# Swaps in a nanobody against a HicB family antitoxin

The starting nanobody lies across a helix of its target, a type II toxin-antitoxin system HicB family antitoxin from Hyphomicrobiales.

Target sequence: MIAMPHVYALVHEERGSFGISFPDFPGCISGGHTLDEAIRRGAKALNFHVAGMVEGGERLPTLRSLDELRADAEFVESLDGGDLALVKFGIPDRCRG

Starting nanobody: QVQLQESGGGLVQAGGSLRLSCAASGNSVSNLNMGWYRQAPGKEREFVAGIVDGFANYADSVKGRFTISRDNAKNTVYLQMNSLKPEDTAVYYCAAQPPGRRHLYWGQGTQVTVSS

Structure prediction before any mutation:
Amino acid sequence: MIAMPHVYALVHEERGSFGISFPDFPGCISGGHTLDEAIRRGAKALNFHVAGMVEGGERLPTLRSLDELRADAEFVESLDGGDLALVKFGIPDRCRG
Amino acid sequence: QVQLQESGGGLVQAGGSLRLSCAASGNSVSNLNMGWYRQAPGKEREFVAGIVDGFANYADSVKGRFTISRDNAKNTVYLQMNSLKPEDTAVYYCAAQPPGRRHLYWGQGTQVTVSS
């Protein structure tokens, strides 16, 4: 059984390319030459990151709602000049044991 | 099916450098999302660096010091570790995710020990 939750991402344009980052998964970043490419790569990066966390025994962070993110001053400051995206990702099935 | 073999670990003094290698077989590294995780004694395995769809990303604790790269001709992914600190001491694992798969394939790990 596979869950497909969504998480908020920040997308920033700079000099004709795009970066994407995930406030609830610090260090999980990606990018592309187009907005669509950055989002697709971001989702792949997130899937890889999450699989590593689960298989390495880490607990996943709580996925914050938009209201919760807007209450975070660091997030609000990081949103300046950027856009918000909602990104779907997969969580691998838990291993037995 | 992917098999991963890490090499290049060892003992190094603080401030030194090491280069880890992860040779892949069973699939091309150009088709795989690949990365490095590490696990220090008594800690959970944590993300270090990844190269996903050609884009590299890093944990905050290693940015500016570590560089992930790949060599498609040798079917190998590298982790160049510079300015090493005792806190970097851990077993380093290579991980790979084939297309359409959610689970990762893992190597056996290579020990990196940084002495002060």
């Amino acid at each position: 059984m596979i869950a497909m939750p969504h998480v908020y991402a920040l997308v920033h344009e700079e000099r004709g390319s795009f970066g994407i980052s995930f406030p609830d998964f610090p260090g999980c970043i990606s990018g592309g030459h187009t907005l669509d490419e950055a989002i697709r790569r971001g989702a792949k990066a997130l899937n890889f990151h999450v699989a590593g966390m689960v298989e390495g025994g880490e607990r996943l962070p709580t996925l914050r709602s938009l209201d919760e993110l807007r209450a975070d001053a660091e997030f609000v400051e990081s949103l300046d000049g950027g856009d918000l995206a909602l990104v779907k990702f997969g969580i691998p099935d838990r291993c037995r044991g | 099916q992917v098999q991963l073999q890490e090499s290049g670990g060892g003992l190094v003094q603080a401030g030194g450098s090491l280069r880890l290698s992860c040779a892949a077989s069973g699939n091309s590294v150009s088709n795989l999302n690949m990365g490095w995780y590490r696990q220090a004694p008594g800690k959970e395995r944590e993300f270090v660096a990844g190269i996903v769809d050609g884009f590299a990303n890093y944990a905050d604790s290693v940015k500016g010091r570590f560089t992930i790269s790949r060599d498609n001709a040798k079917n190998t992914v590298y982790l160049q570790m510079n300015s090493l600190k005792p806190e970097d001491t851990a077993v380093y694992y290579c991980a790979a995710q084939p297309p359409g798969r959610r689970h990762l394939y893992w190597g056996q790990g290579t020990q990196v020990t940084v002495s002060s």

Numbering runs sequentially along each chain, not by an antibody scheme. The binder's CDR2 meets target R41, K44 and the G27–G31 stretch. CDR3 reaches target F48, E55 and P92, while framework residues cover target H49, G52 and G56.

All structures and binding effects here are computed, not measured. Each mutant is compared with the parent sequence, the best design up to that point.

## H103Q+L104E

In CDR3, H103 hydrogen-bonds to target E55 and touches D93, while L104 rests on target F48, A51 and E55. The predicted interaction suffers badly, and no reliable pose emerges. A carboxylate in a greasy site beside E55 is a plausible cause, though H103Q may contribute.

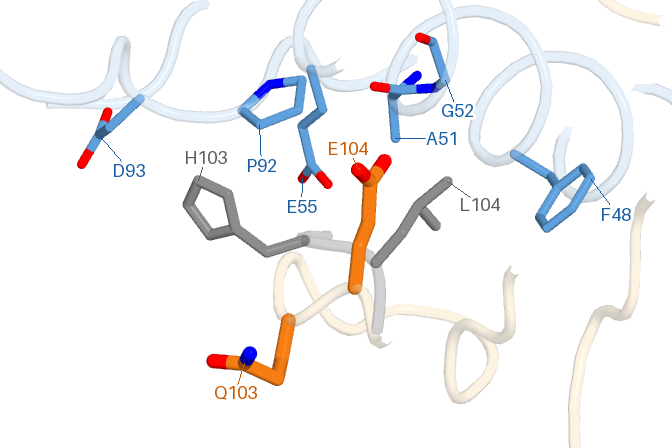
H103Q+L104E laid onto the parent's pose near target F48, E55 and D93, with old side chains gray, new ones orange and target residues blue. Here and below, any dashes link polar atoms that lie close in one sampled model; a bond that most other predictions lack is treated as absent in the text.

## D53Y+L104N

D53 in CDR2 forms salt bridges with target R41 and K44, and L104 covers target F48. This mutant is predicted to bind far less strongly, with no dependable placement. Losing both a charge pairing and a hydrophobic contact could explain it.

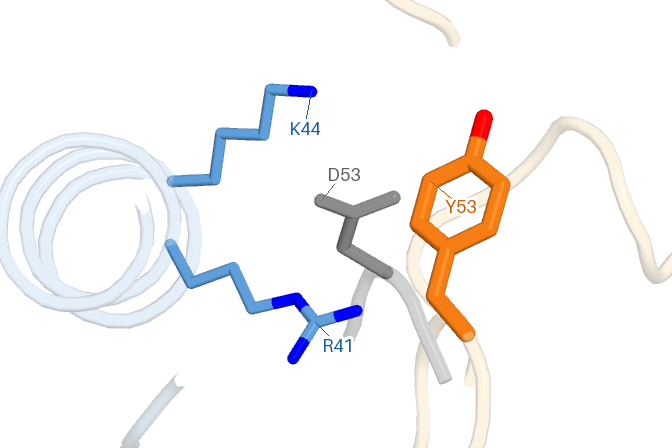
D53Y laid onto the parent's pose beside target R41 and K44.

## D53E+L104I

The same two positions, facing target R41/K44 and F48/A51/E55, now keep their chemical character. The binder is expected to hold less tightly, and its pose is uncertain. Length or branching may therefore matter at one or both sites.

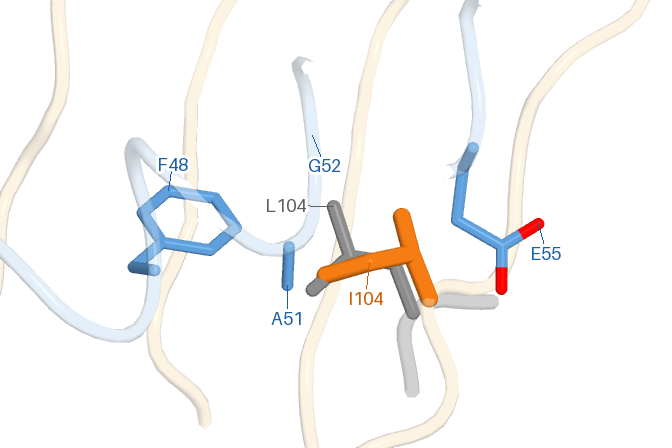
L104I with target F48, A51, G52 and E55.

## D53N+F55W

D53 pairs with the target's basic residues, and nearby F55 lies on the target strand I29–G31. On this prediction, the swaps make binding much weaker and leave no trustworthy pose. Asparagine gives up the charge and tryptophan may crowd the strand, but their effects cannot be separated.

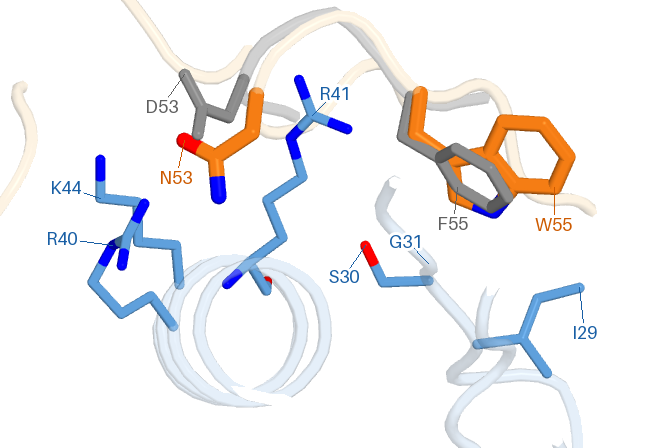
D53N+F55W laid onto the parent's pose near target I29–G31, R41 and K44.

## N33W+F55N

N33 in CDR1 touches target F48, and F55 covers target S30 and G31. The modelled binder grips far worse and finds no convincing position. Tryptophan may be too bulky beside F48, or asparagine a poor substitute for a flat ring on the strand.

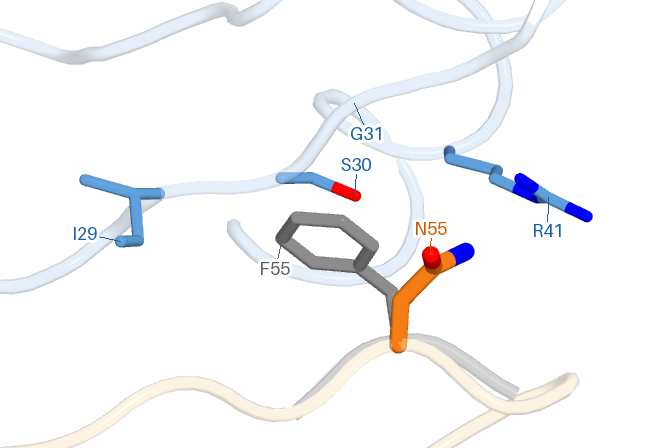
F55N laid onto the parent's pose by target I29, S30 and G31.

## R102L+H103S

In CDR3, R102 contacts target I2, M4 and P92, and H103 bonds to target E55. The predicted interaction benefits, and this mutant becomes the parent sequence. L102 settles against target N47, G90 and P92, while S103 touches target R96 and forgoes the E55 bond. Leucine plausibly suits this uncharged patch better than arginine, although the swaps come as a pair.

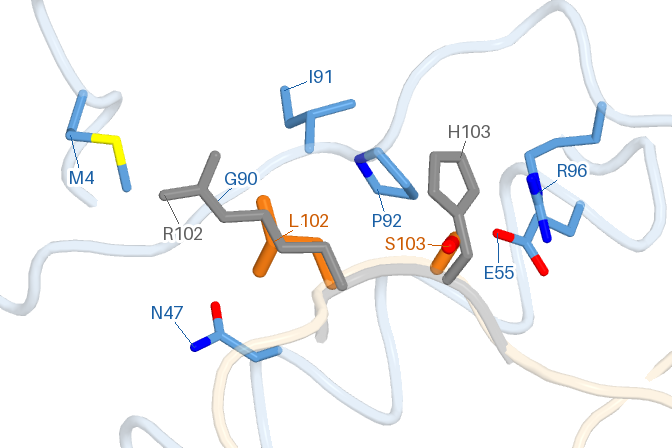
R102L+H103S with target N47, E55, G90, P92 and R96.

## G35H+L102I

G35 in CDR1 only grazes target F48, and L102 sits on target N47, G90 and P92. Predicted binding is far weaker than the parent's, with no reliable pose. Histidine may not fit where glycine was, though isoleucine's branching could also disturb the loop.

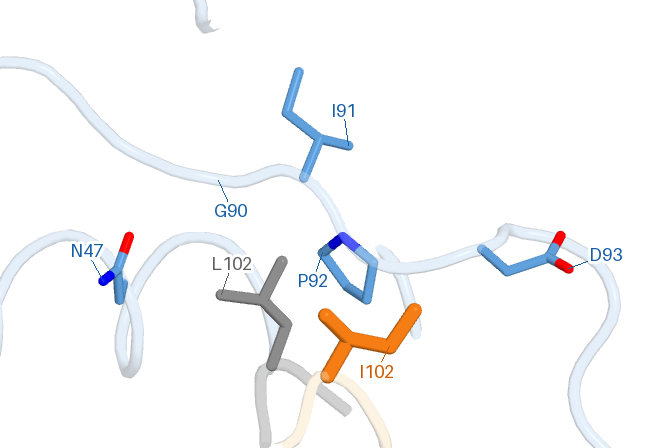
L102I laid onto the parent's pose near target N47, G90 and P92.

## R101K+S103H

CDR3's R101 lies near the like-charged target R96, which S103 touches. The mutant is expected to bind about as tightly as the parent, which is retained. K101 makes no lasting contact, and H103 regains the bond to target E55. This hints that leucine drove the earlier gain, though R101K clouds the comparison.

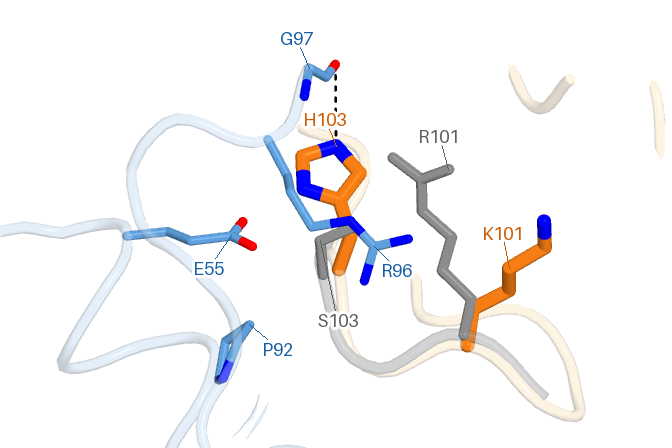
R101K+S103H with target E55, P92 and R96.

## Y58L

Y58 in CDR2 just brushes target G27. On this prediction, the swap strengthens binding, and it is carried forward. L58 has no persistent target contact, and binder Y37 loses its hydrogen bond to the target H49 backbone, so the contacts do not explain the gain.

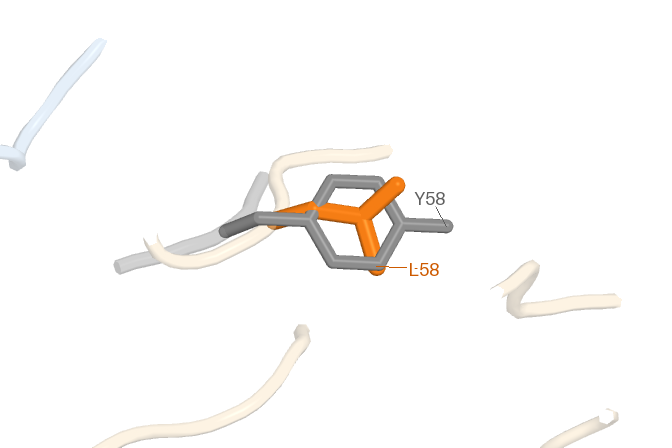
Y58L, with no target residue close enough to be drawn.

## G50A+V52I

In CDR2, G50 has no steady contact, while V52 rests on target K44, A45 and F48. The modelled binder grips better, and both swaps join the parent sequence.

A50 now reaches target F48, I52 keeps valine's partners, and binder Q97 gains a hydrogen bond to the F48 backbone. Meanwhile D53 loses a salt bridge to target R40, and L102 its contact with target N47. The two added carbons probably fill space along the helix, but neither swap can be credited alone.

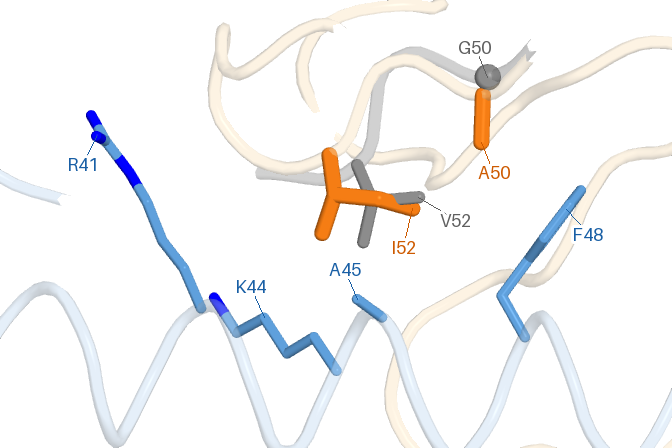
G50A+V52I against target K44, A45 and F48.

## A56Y+N57G

In CDR2, A56 makes no regular contact, whereas N57 hydrogen-bonds to the target G27 backbone and leans on I29. The predicted interaction suffers. Y56 skims target I29, and G57 skims G27 and I29. Binder F47 gains contact with target G27, but D53 loses its backbone bond to target R41 and its packing on K44. CDR2 seems less well seated.

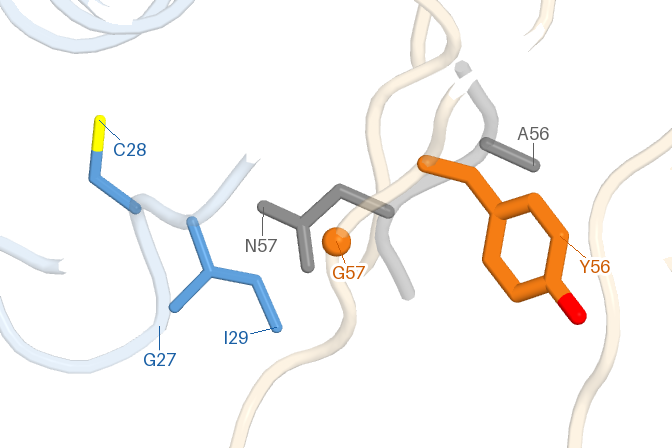
A56Y+N57G beside target G27, C28 and I29.

## N31D+N57G

N31 in CDR1 has no steady partner, while N57 bonds to target G27. This mutant is predicted to bind less strongly than the parent. D31 also stays clear, G57 only grazes target I29, and D53 again loses its backbone bond to target R41. Suspicion falls on the shared glycine.

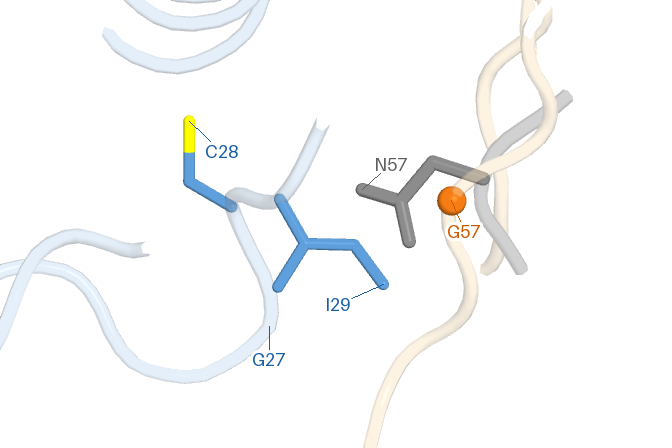
N57G near target G27, C28 and I29.

## G35D+I52V

G35 lies at the edge of target F48, and I52 covers target K44, A45 and F48. The binder is expected to hold far less tightly, with no credible pose. Since valine served at 52 in earlier parents, a charged side chain beside F48 is the likelier problem.

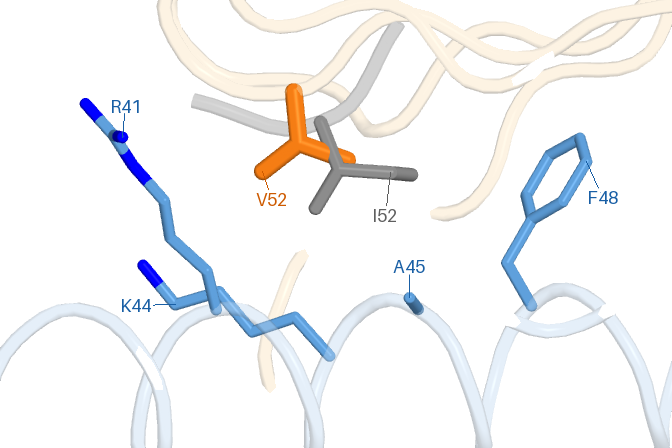
I52V laid onto the parent's pose against target K44, A45 and F48.

## N57G

Here N57, with its bond to target G27 and contact with I29, is changed alone. On this prediction, the swap weakens binding. G57 merely brushes target I29, and the backbone bond from D53 to target R41 disappears again. This swap is enough to cause a loss, probably because asparagine both bonds to the target and steadies CDR2.

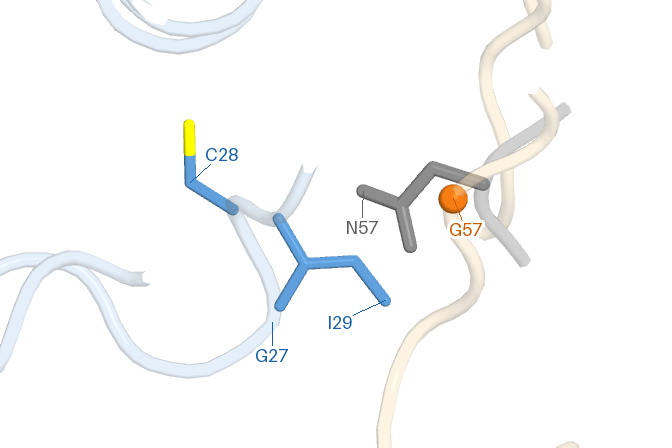
N57G alone, with target G27, C28 and I29.

## G35R

G35, in glancing contact with target F48, is the only residue changed. The modelled binder grips far worse, and no reliable pose is found. Together with the histidine and aspartate mutants, this suggests little room for a large or polar side chain here.

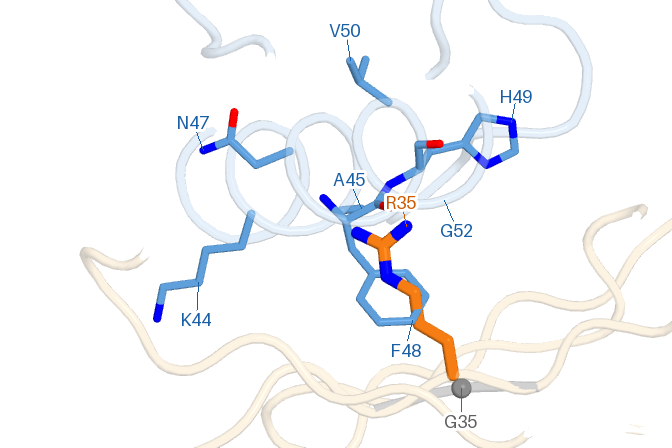
G35R laid onto the parent's pose near target K44, A45, F48 and H49.

## N33P+A56Y

In this parent, N33 lightly touches target K44 and F48, and A56 has no steady contact. The predicted interaction suffers, so the parent stays. P33 grazes only F48, and Y56 finds no lasting partner. The contacts change too little to explain this, although proline might distort CDR1.

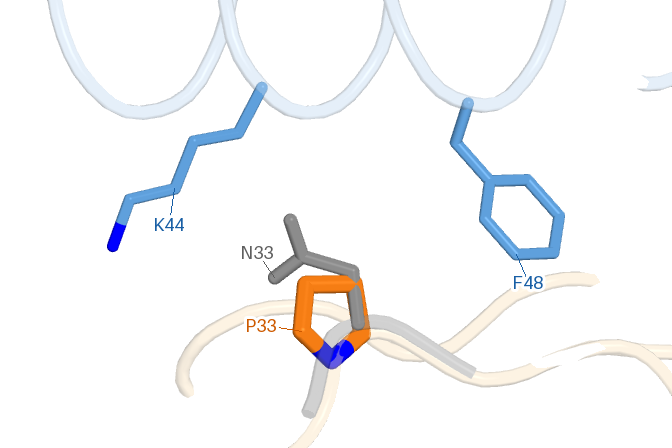
N33P near target K44 and F48.

## The best design

The best design carries G50A+V52I+Y58L+R102L+H103S. It is predicted to bind far better than the start, with a confidently modelled interface in which the bond from binder Y37 to target H49 is present again.

Final sequence: QVQLQESGGGLVQAGGSLRLSCAASGNSVSNLNMGWYRQAPGKEREFVAAIIDGFANLADSVKGRFTISRDNAKNTVYLQMNSLKPEDTAVYYCAAQPPGRLSLYWGQGTQVTVSS

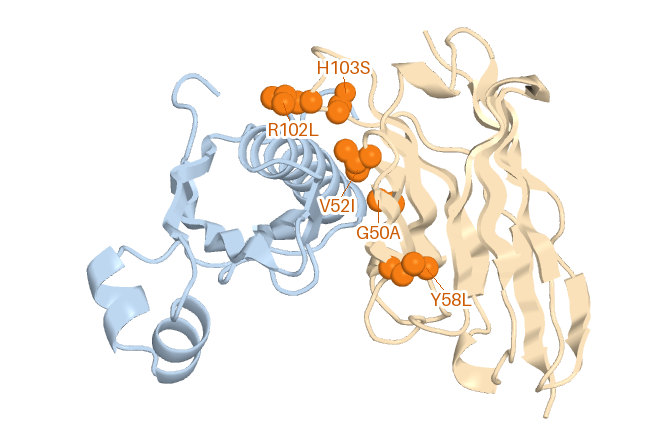
The whole final complex, with the target pale blue, the binder pale orange and side chains that differ from the start as orange spheres.

## What this target wants

The predictions favor close, mostly hydrophobic packing around target F48, supplied by binder A50, I52, A95 and L104, with Q97 bonding to its backbone. They also favor leucine at 102 against target G90 and P92. Binder L104 and W106 hydrogen-bond to target E55, while Y37 and F47 meet target H49, though these framework residues are never varied.

In CDR2, the favored set is aspartate at 53 for target R41 and K44, phenylalanine at 55 on the strand, and asparagine at 57 for the G27 backbone. Leucine is preferred to tyrosine at 58 for unclear reasons, and 103 appears to accept serine or histidine.

The clearest things to avoid are glycine at 57 and a bulky or charged residue at 35. Every mutant altering binder N33, D53, F55, A56 or L104 also fares worse in prediction, but always with a second swap, so those cautions are less certain.